**Scientist:** The target is a Gfo/Idh/MocA-like oxidoreductase N-terminal domain-containing protein from Halomonadaceae.

Target: MSQHAGGGLFRALLHWRPLGRSGKKARRRLPVIVCGLDYAHYRVLTRLARSRRYIALAAIDDYPWHHGTQVEGVRVYYPSEVPSLVERHGVVAVVYCHDDDLAVFADETRERLATQGVPYVCRRTTRISRPS

Starting minibinder: MSKYVRMVEEGKERKYLQEKGPDMTLEELLQIFREVYNANPEEEKKYFTFFFAHVLRQILERMRARAQ

Predicted structure:
């Protein structure tokens, strides 16, 4: 009973076919967390949305107004939720843009992230009027 | 270069606007918006607009709270 109608979806057992292999082959993007909601972070999220290597799993802000909302299709979480996200999704990095971004993490949270081995990666994309 | 563009490039804009925005006039806020908006590449102007709208919302909430 805990395994509803046999170890998979009941409908899958009735008529199983290989699903869109195209979607699954393209989905090996590495999850990252973006720490902050300043304009620099919006630009990082925009670039990650177009990336083939990384996916922005979450954005981080401690202001309750932003919690549960989305920015560029990315949900906003509290800093205290980050260790759980890392464990559940295999987050490979916490991306920040300014040194003060990481100040949102309490010492306990920082210790948990350090134990999990998650690196902090700085993306200081500061020039606004310099298109490539 | 606009001092506001430099402020945004240095990542100080959210704190500045949150701290000083409730005391700014609409004209001052629009000046900041215009200067930074126009400095962005065309493809990114809408993202600055979205960002600024979020910050304005926070400012208005602060102003509303202060009026209580």
């Amino acid at each position: 009973m805990s395994q509803h109608a046999g170890g998979g979806l009941f409908r899958a057992l009735l008529h199983w076919r290989p699903l869109g292999r195209s979607g699954k082959k393209a989905r090996r993007r590495l999850p990252v967390i973006v720490c902050g909601l300043d304009y620099a972070h919006y630009r990082v999220l925009t670039r990650l949305a177009r990336s083939r290597r990384y996916i922005a799993l979450a954005a981080i802000d401690d202001y309750p107004w932003h919690h549960g909302t989305q920015v560029e299709g990315v949900r906003v979480y509290y800093p205290s939720e980050v260790p759980s996200l890392v464990e559940r999704h295999g987050v490979v990095a916490v991306v920040y843009c300014h040194d003060d971004d990481l100040a949102v993490f309490a010492d306990e949270t920082r210790e948990r992230l350090a134990t999990q081995g998650v690196p902090y990666v700085c993306r200081r994309t500061t020039r606004i009027s310099r298109p490539s | 270069m606009s001092k506001y563009v430099r402020m945004v490039e240095e990542g100080k804009e959210r704190k500045y606007l949150q701290e000083k925005g409730p005391d700014m006039t609409l004209e001052e806020l629009l000046q900041i918006f215009r200067e930074v908006y126009n400095a962005n590449p065309e493809e990114e102007k809408k993202y600055f607009t979205f960002f600024f709208a979020h910050v304005l919302r926070q400012i208005l909430e602060r102003m509303r709270a202060r009026a209580q």

All structures and binding effects here are computed, not measured.

How does the binder swap Q18M affect the favourability of binding?

**Colleague:** It is predicted to go down. The binder's Q18, in helix 2, has no consistent partner on the target, yet with methionine no reliable bound arrangement emerges. The contacts don't explain this.

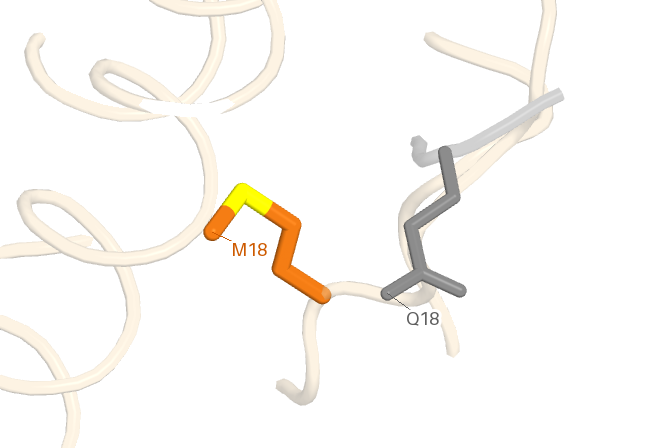
Q18M overlaid on the earlier pose, with the old side chain gray and the new one orange; target residues, blue elsewhere, are too distant to draw. Only one of the repeated predictions is pictured each time, with dashes for its possible hydrogen bonds; the discussion ignores those that don't recur across predictions.

**Scientist:** Which way does F51T shift affinity?

**Colleague:** Downward, by prediction. F51 in helix 4 rests against the target's D38, Y39 and Y42, whereas the mutant cannot be placed with confidence. Threonine is probably too small and polar to replace that ring.

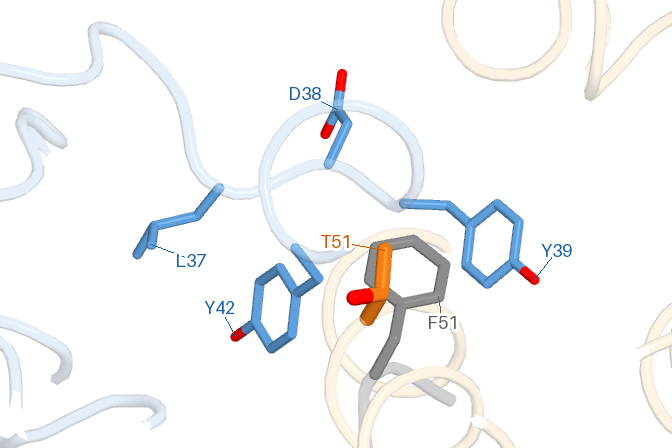
F51T beside target L37, D38, Y39 and Y42.

**Scientist:** Does E44H push affinity up or down?

**Colleague:** Down, as modelled. E44 in helix 4 forms a salt bridge with the target's R43. Histidine lacks the negative charge, which may be why the mutant finds no convincing fit.

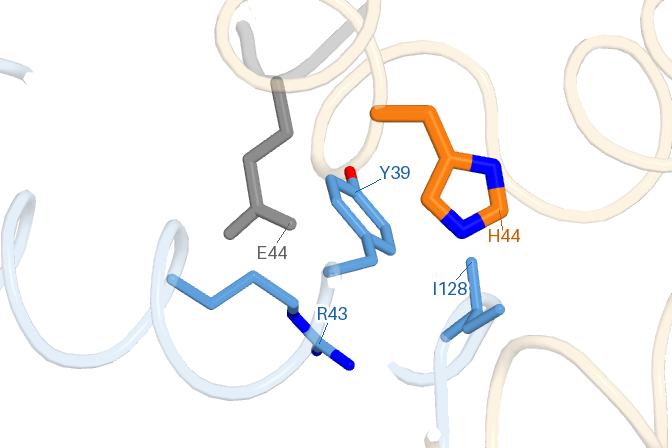
E44H overlaid on the earlier pose, with target Y39, R43 and I128.

**Scientist:** Is E9Y better, worse or a tie?

**Colleague:** Worse, in the prediction. E9 in helix 1 lies against the target's T126, R127 and I128 and hydrogen-bonds to the I128 backbone. With tyrosine the complex is uncertain; perhaps a bulky ring cannot reproduce that geometry.

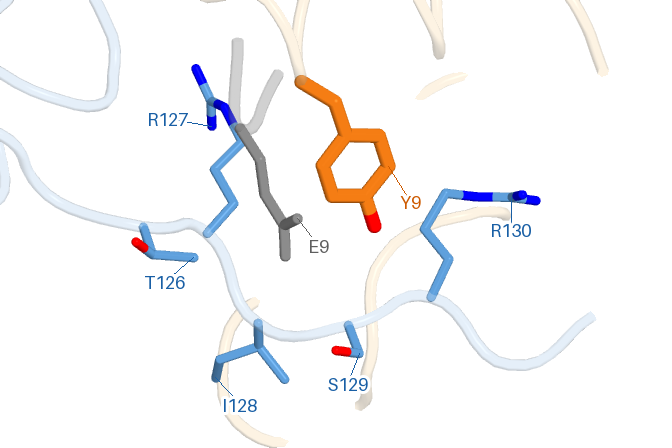
E9Y beside target residues T126 to R130.

**Scientist:** Does F48I/H54M sacrifice binding strength?

**Colleague:** Yes, predicted strength falls. In helix 4, F48 leans on the target's Y39, while H54 touches and hydrogen-bonds to its Y42. The mutant loses both rings and has no dependable placement. Either swap could be responsible.

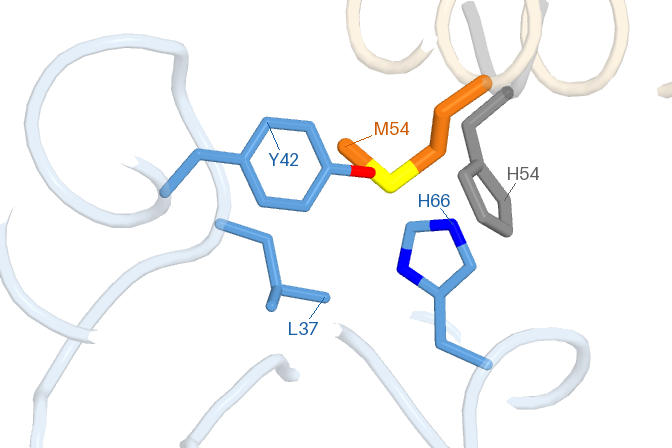
H54M beside target L37, Y42 and H66.

**Scientist:** What does V5F do to the favourability of binding?

**Colleague:** Computed favourability drops. V5 in helix 1 makes a hydrophobic contact with the target's I128. Phenylalanine is hydrophobic too, so the mutant's doubtful fit suggests a problem of size or shape.

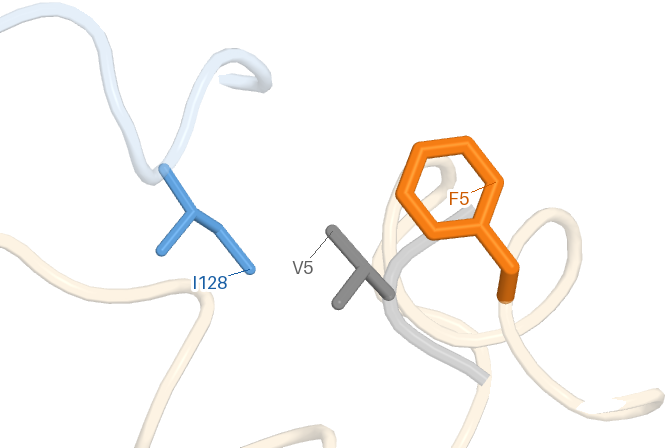
V5F overlaid on the earlier pose, with target I128.

**Scientist:** In which direction does G11S move affinity?

**Colleague:** It is expected to fall. The binder's G11 only grazes the target's D38 and H98, yet serine leaves the binding mode unresolved. This loop may need a backbone shape that glycine adopts more easily.

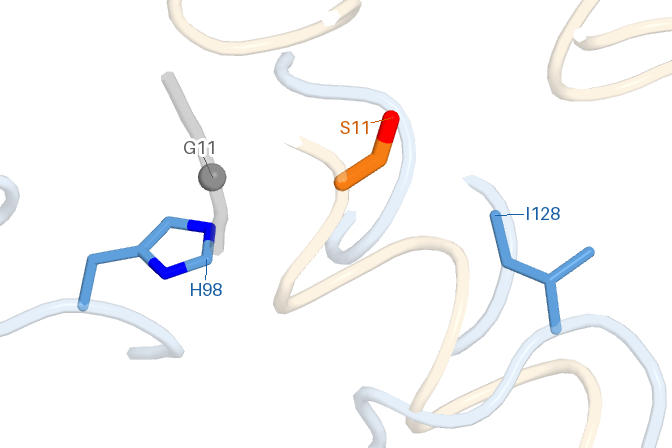
G11S overlaid on the earlier pose, with target H98 and I128.

**Scientist:** What's your view of Y47D, up or down?

**Colleague:** Predicted affinity goes up. Y47 in helix 4 lies against the target's T46 and E72; with aspartate the binder shifts, and this position meets the target's Y39. Binder R14 trades its salt bridge with target D38 for a backbone hydrogen bond and reaches target L37, while binder Q18 reaches target H66. Binder N40 stops packing against Y39, and H54 loses its hydrogen bond to target Y42. The benefit may come from this overall repositioning. The mutant becomes the current lead.

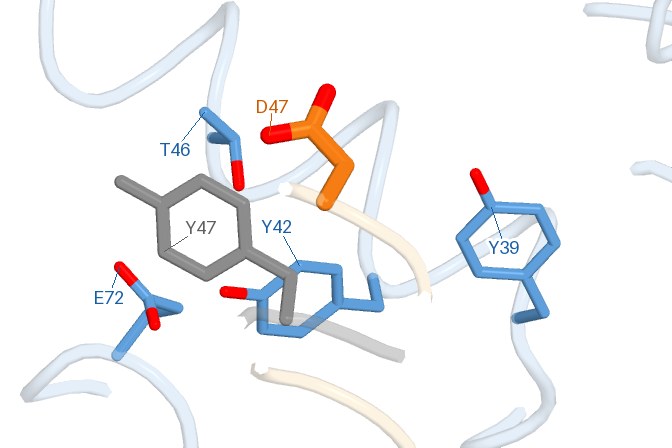
Y47D beside target Y39, Y42, T46 and E72.

**Scientist:** Against that lead, is E10V/A39G better, worse or tied?

**Colleague:** Far worse, as computed, with no credible complex. Beforehand, binder E10 only brushes target H98, and binder A39 skims target I128, S129 and R130, which explains little. Valine and glycine might weaken helices 1 and 3, but their effects can't be separated.

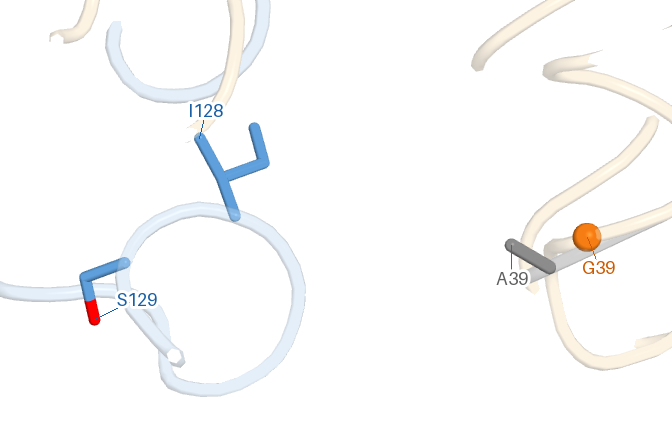
Binder swap A39G beside target I128 and S129.

**Scientist:** Does R14E cost binding strength?

**Colleague:** Yes, the predicted loss is large. R14 in helix 2 lies against the target's L37, D38 and H66, with backbone-mediated hydrogen bonds to the first two. The mutant has no trustworthy placement, plausibly because D38 repels glutamate.

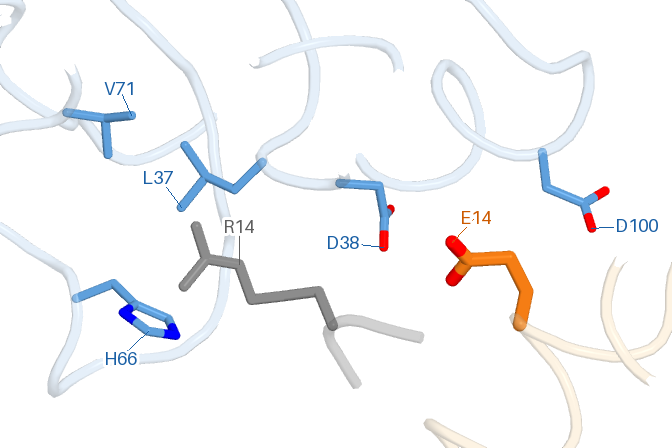
R14E overlaid on the earlier pose, with target L37, D38, H66, V71 and D100.

**Scientist:** How does favourability respond to A39E/F50P?

**Colleague:** It falls steeply in the prediction, leaving no clear binding mode. Binder A39 only skims the target around I128, and F50 hardly reaches the target's Y42. Proline may distort helix 4, though glutamate could contribute too.

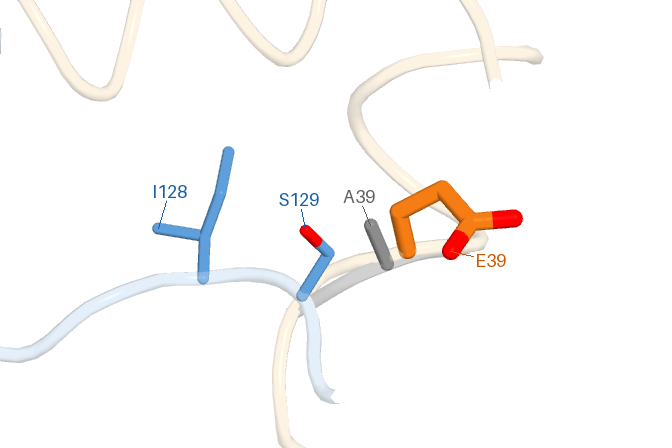
Binder swap A39E beside target I128 and S129.

**Scientist:** Which way does Q18M shift affinity in the current lead?

**Colleague:** Sharply downward, as modelled. Q18 now nestles against the target's W65 and H66 and hydrogen-bonds to H66; the mutant's placement is again unreliable. Losing that bond may add to the penalty, though methionine also fares worse in the starting design, which lacks it.

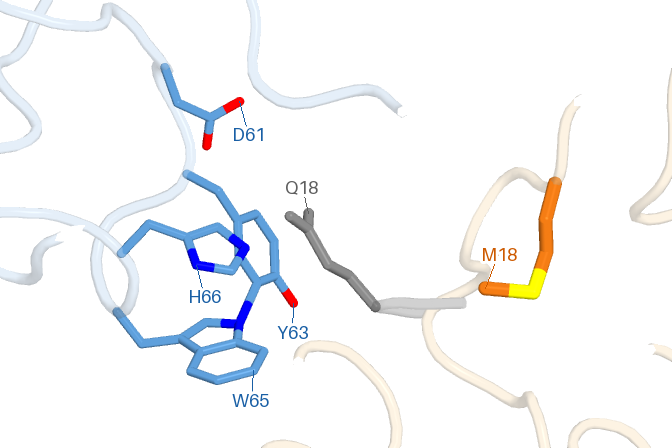
Q18M overlaid on the earlier pose, with target D61, Y63, W65 and H66.

**Scientist:** Does N40L/F50G raise or lower affinity?

**Colleague:** It raises predicted affinity greatly. In a binder loop, N40's hydrogen bond to the target's Y39 gives way to leucine packing against that residue. Position 50 only grazes target Y42 either way. Binder K15 gains a salt bridge with target D62, E44 a hydrogen bond to target Y39, and D47 contact with target R43, while E9 loses its bond to the target's I128 backbone. Leucine plausibly suits the tyrosine ring, but neither swap can take sole credit. Both carry forward.

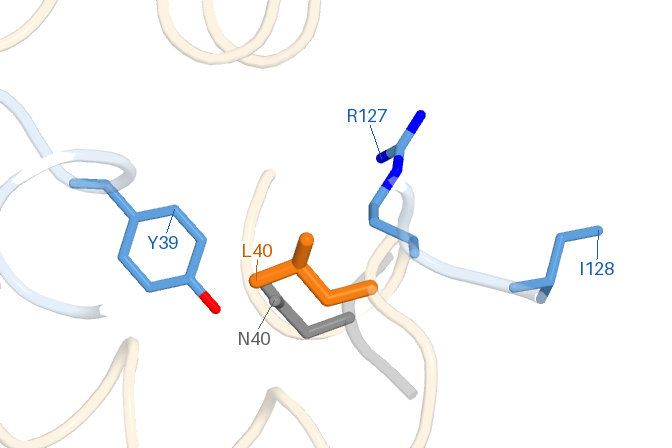
N40L beside target Y39, R127 and I128.

**Scientist:** How would you tag R14F: better, worse or tie?

**Colleague:** Better, by prediction. Phenylalanine keeps arginine's contacts with the target's L37 and D38, including the backbone hydrogen bond to D38, and adds contact with its H66. The hydrogen bond to L37 goes, as does binder K15's salt bridge. Packing seems to matter more here than positive charge. F14 joins the current lead.

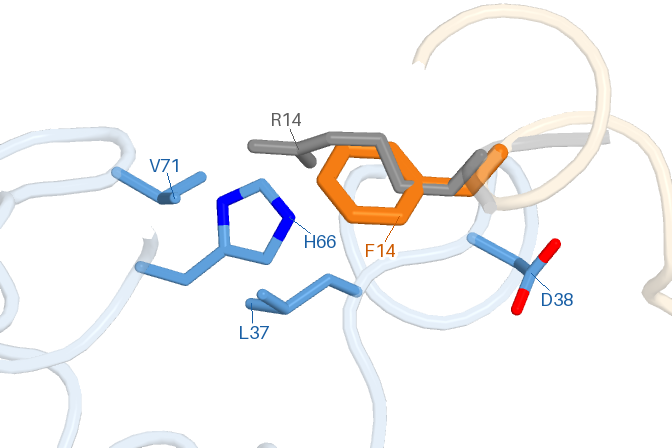
R14F beside target L37, D38, H66 and V71.

**Scientist:** Does L40I give up binding strength?

**Colleague:** No, predicted strength is about the same. Leucine touches the target's Y39 and I128; isoleucine keeps only I128, while binder M1 picks up target R130. These changes may offset each other. The lead keeps leucine.

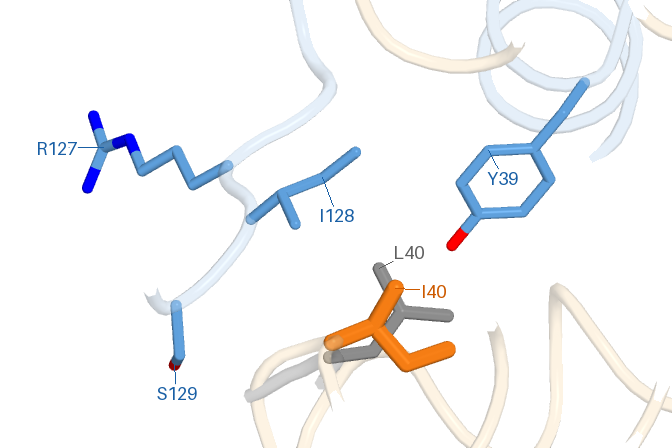
L40I beside target Y39, R127, I128 and S129.

**Scientist:** How is favourability affected by H54V?

**Colleague:** It is essentially unaffected, as computed. H54 now rests on the target's V71, whereas valine only brushes that residue and target Y42. This contact apparently contributes little in the present pose. Histidine stays.

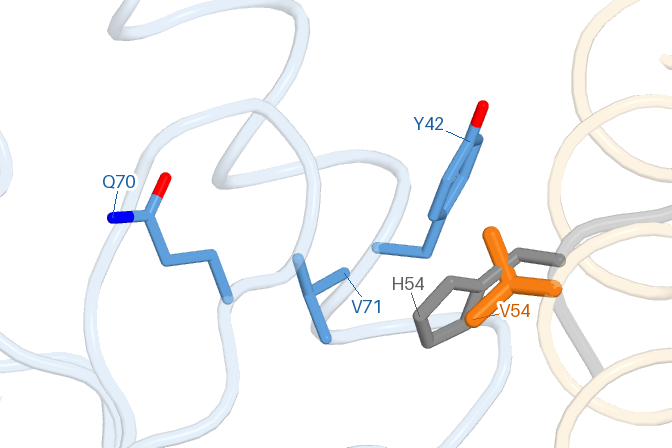
H54V beside target Y42, Q70 and V71.

**Scientist:** Which design ranks highest overall?

**Colleague:** R14F/N40L/Y47D/F50G, which has a confidently modelled interface and is predicted to bind far better than the start.

Its sequence: MSKYVRMVEEGKEFKYLQEKGPDMTLEELLQIFREVYNALPEEEKKDFTGFFAHVLRQILERMRARAQ

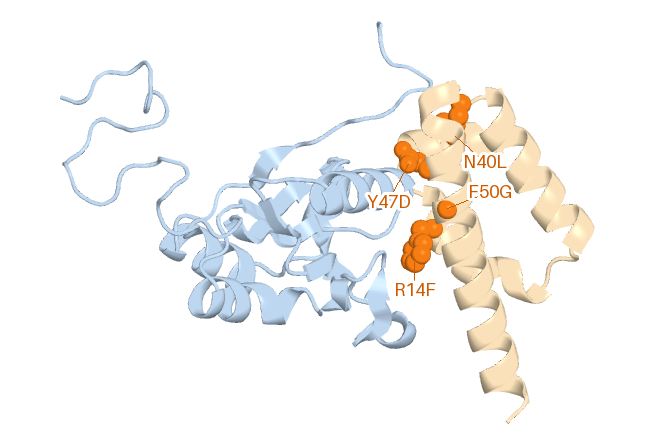
The whole final complex, with the target pale blue, the binder pale orange and side chains that differ from the start as orange spheres.

**Scientist:** What does this target want from a binder?

**Colleague:** The predictions favor surrounding the target's Y39 with nonpolar side chains: the binder's V8, L40, F48 and F51. Alongside, acidic residues at binder positions 44 and 47 pair with the target's R43. Helix 2 does best with phenylalanine at 14, against target L37, D38 and H66, and glutamine at 18, also against H66. Near the target's I128 and S129, the preference is for a compact valine at binder position 5 and glutamate at 9. Position 40 accepts leucine or isoleucine, 54 accepts histidine or valine, and glycine at 50 works in company with L40.

The predictions disfavor glutamate at 14, methionine at 18, histidine at 44, threonine at 51, serine in place of G11, and the aromatic swaps at 5 and 9. F48I/H54M, E10V/A39G and A39E/F50P are disfavored as pairs, the last two suggesting that the binder's helices need protecting even where they scarcely meet the target.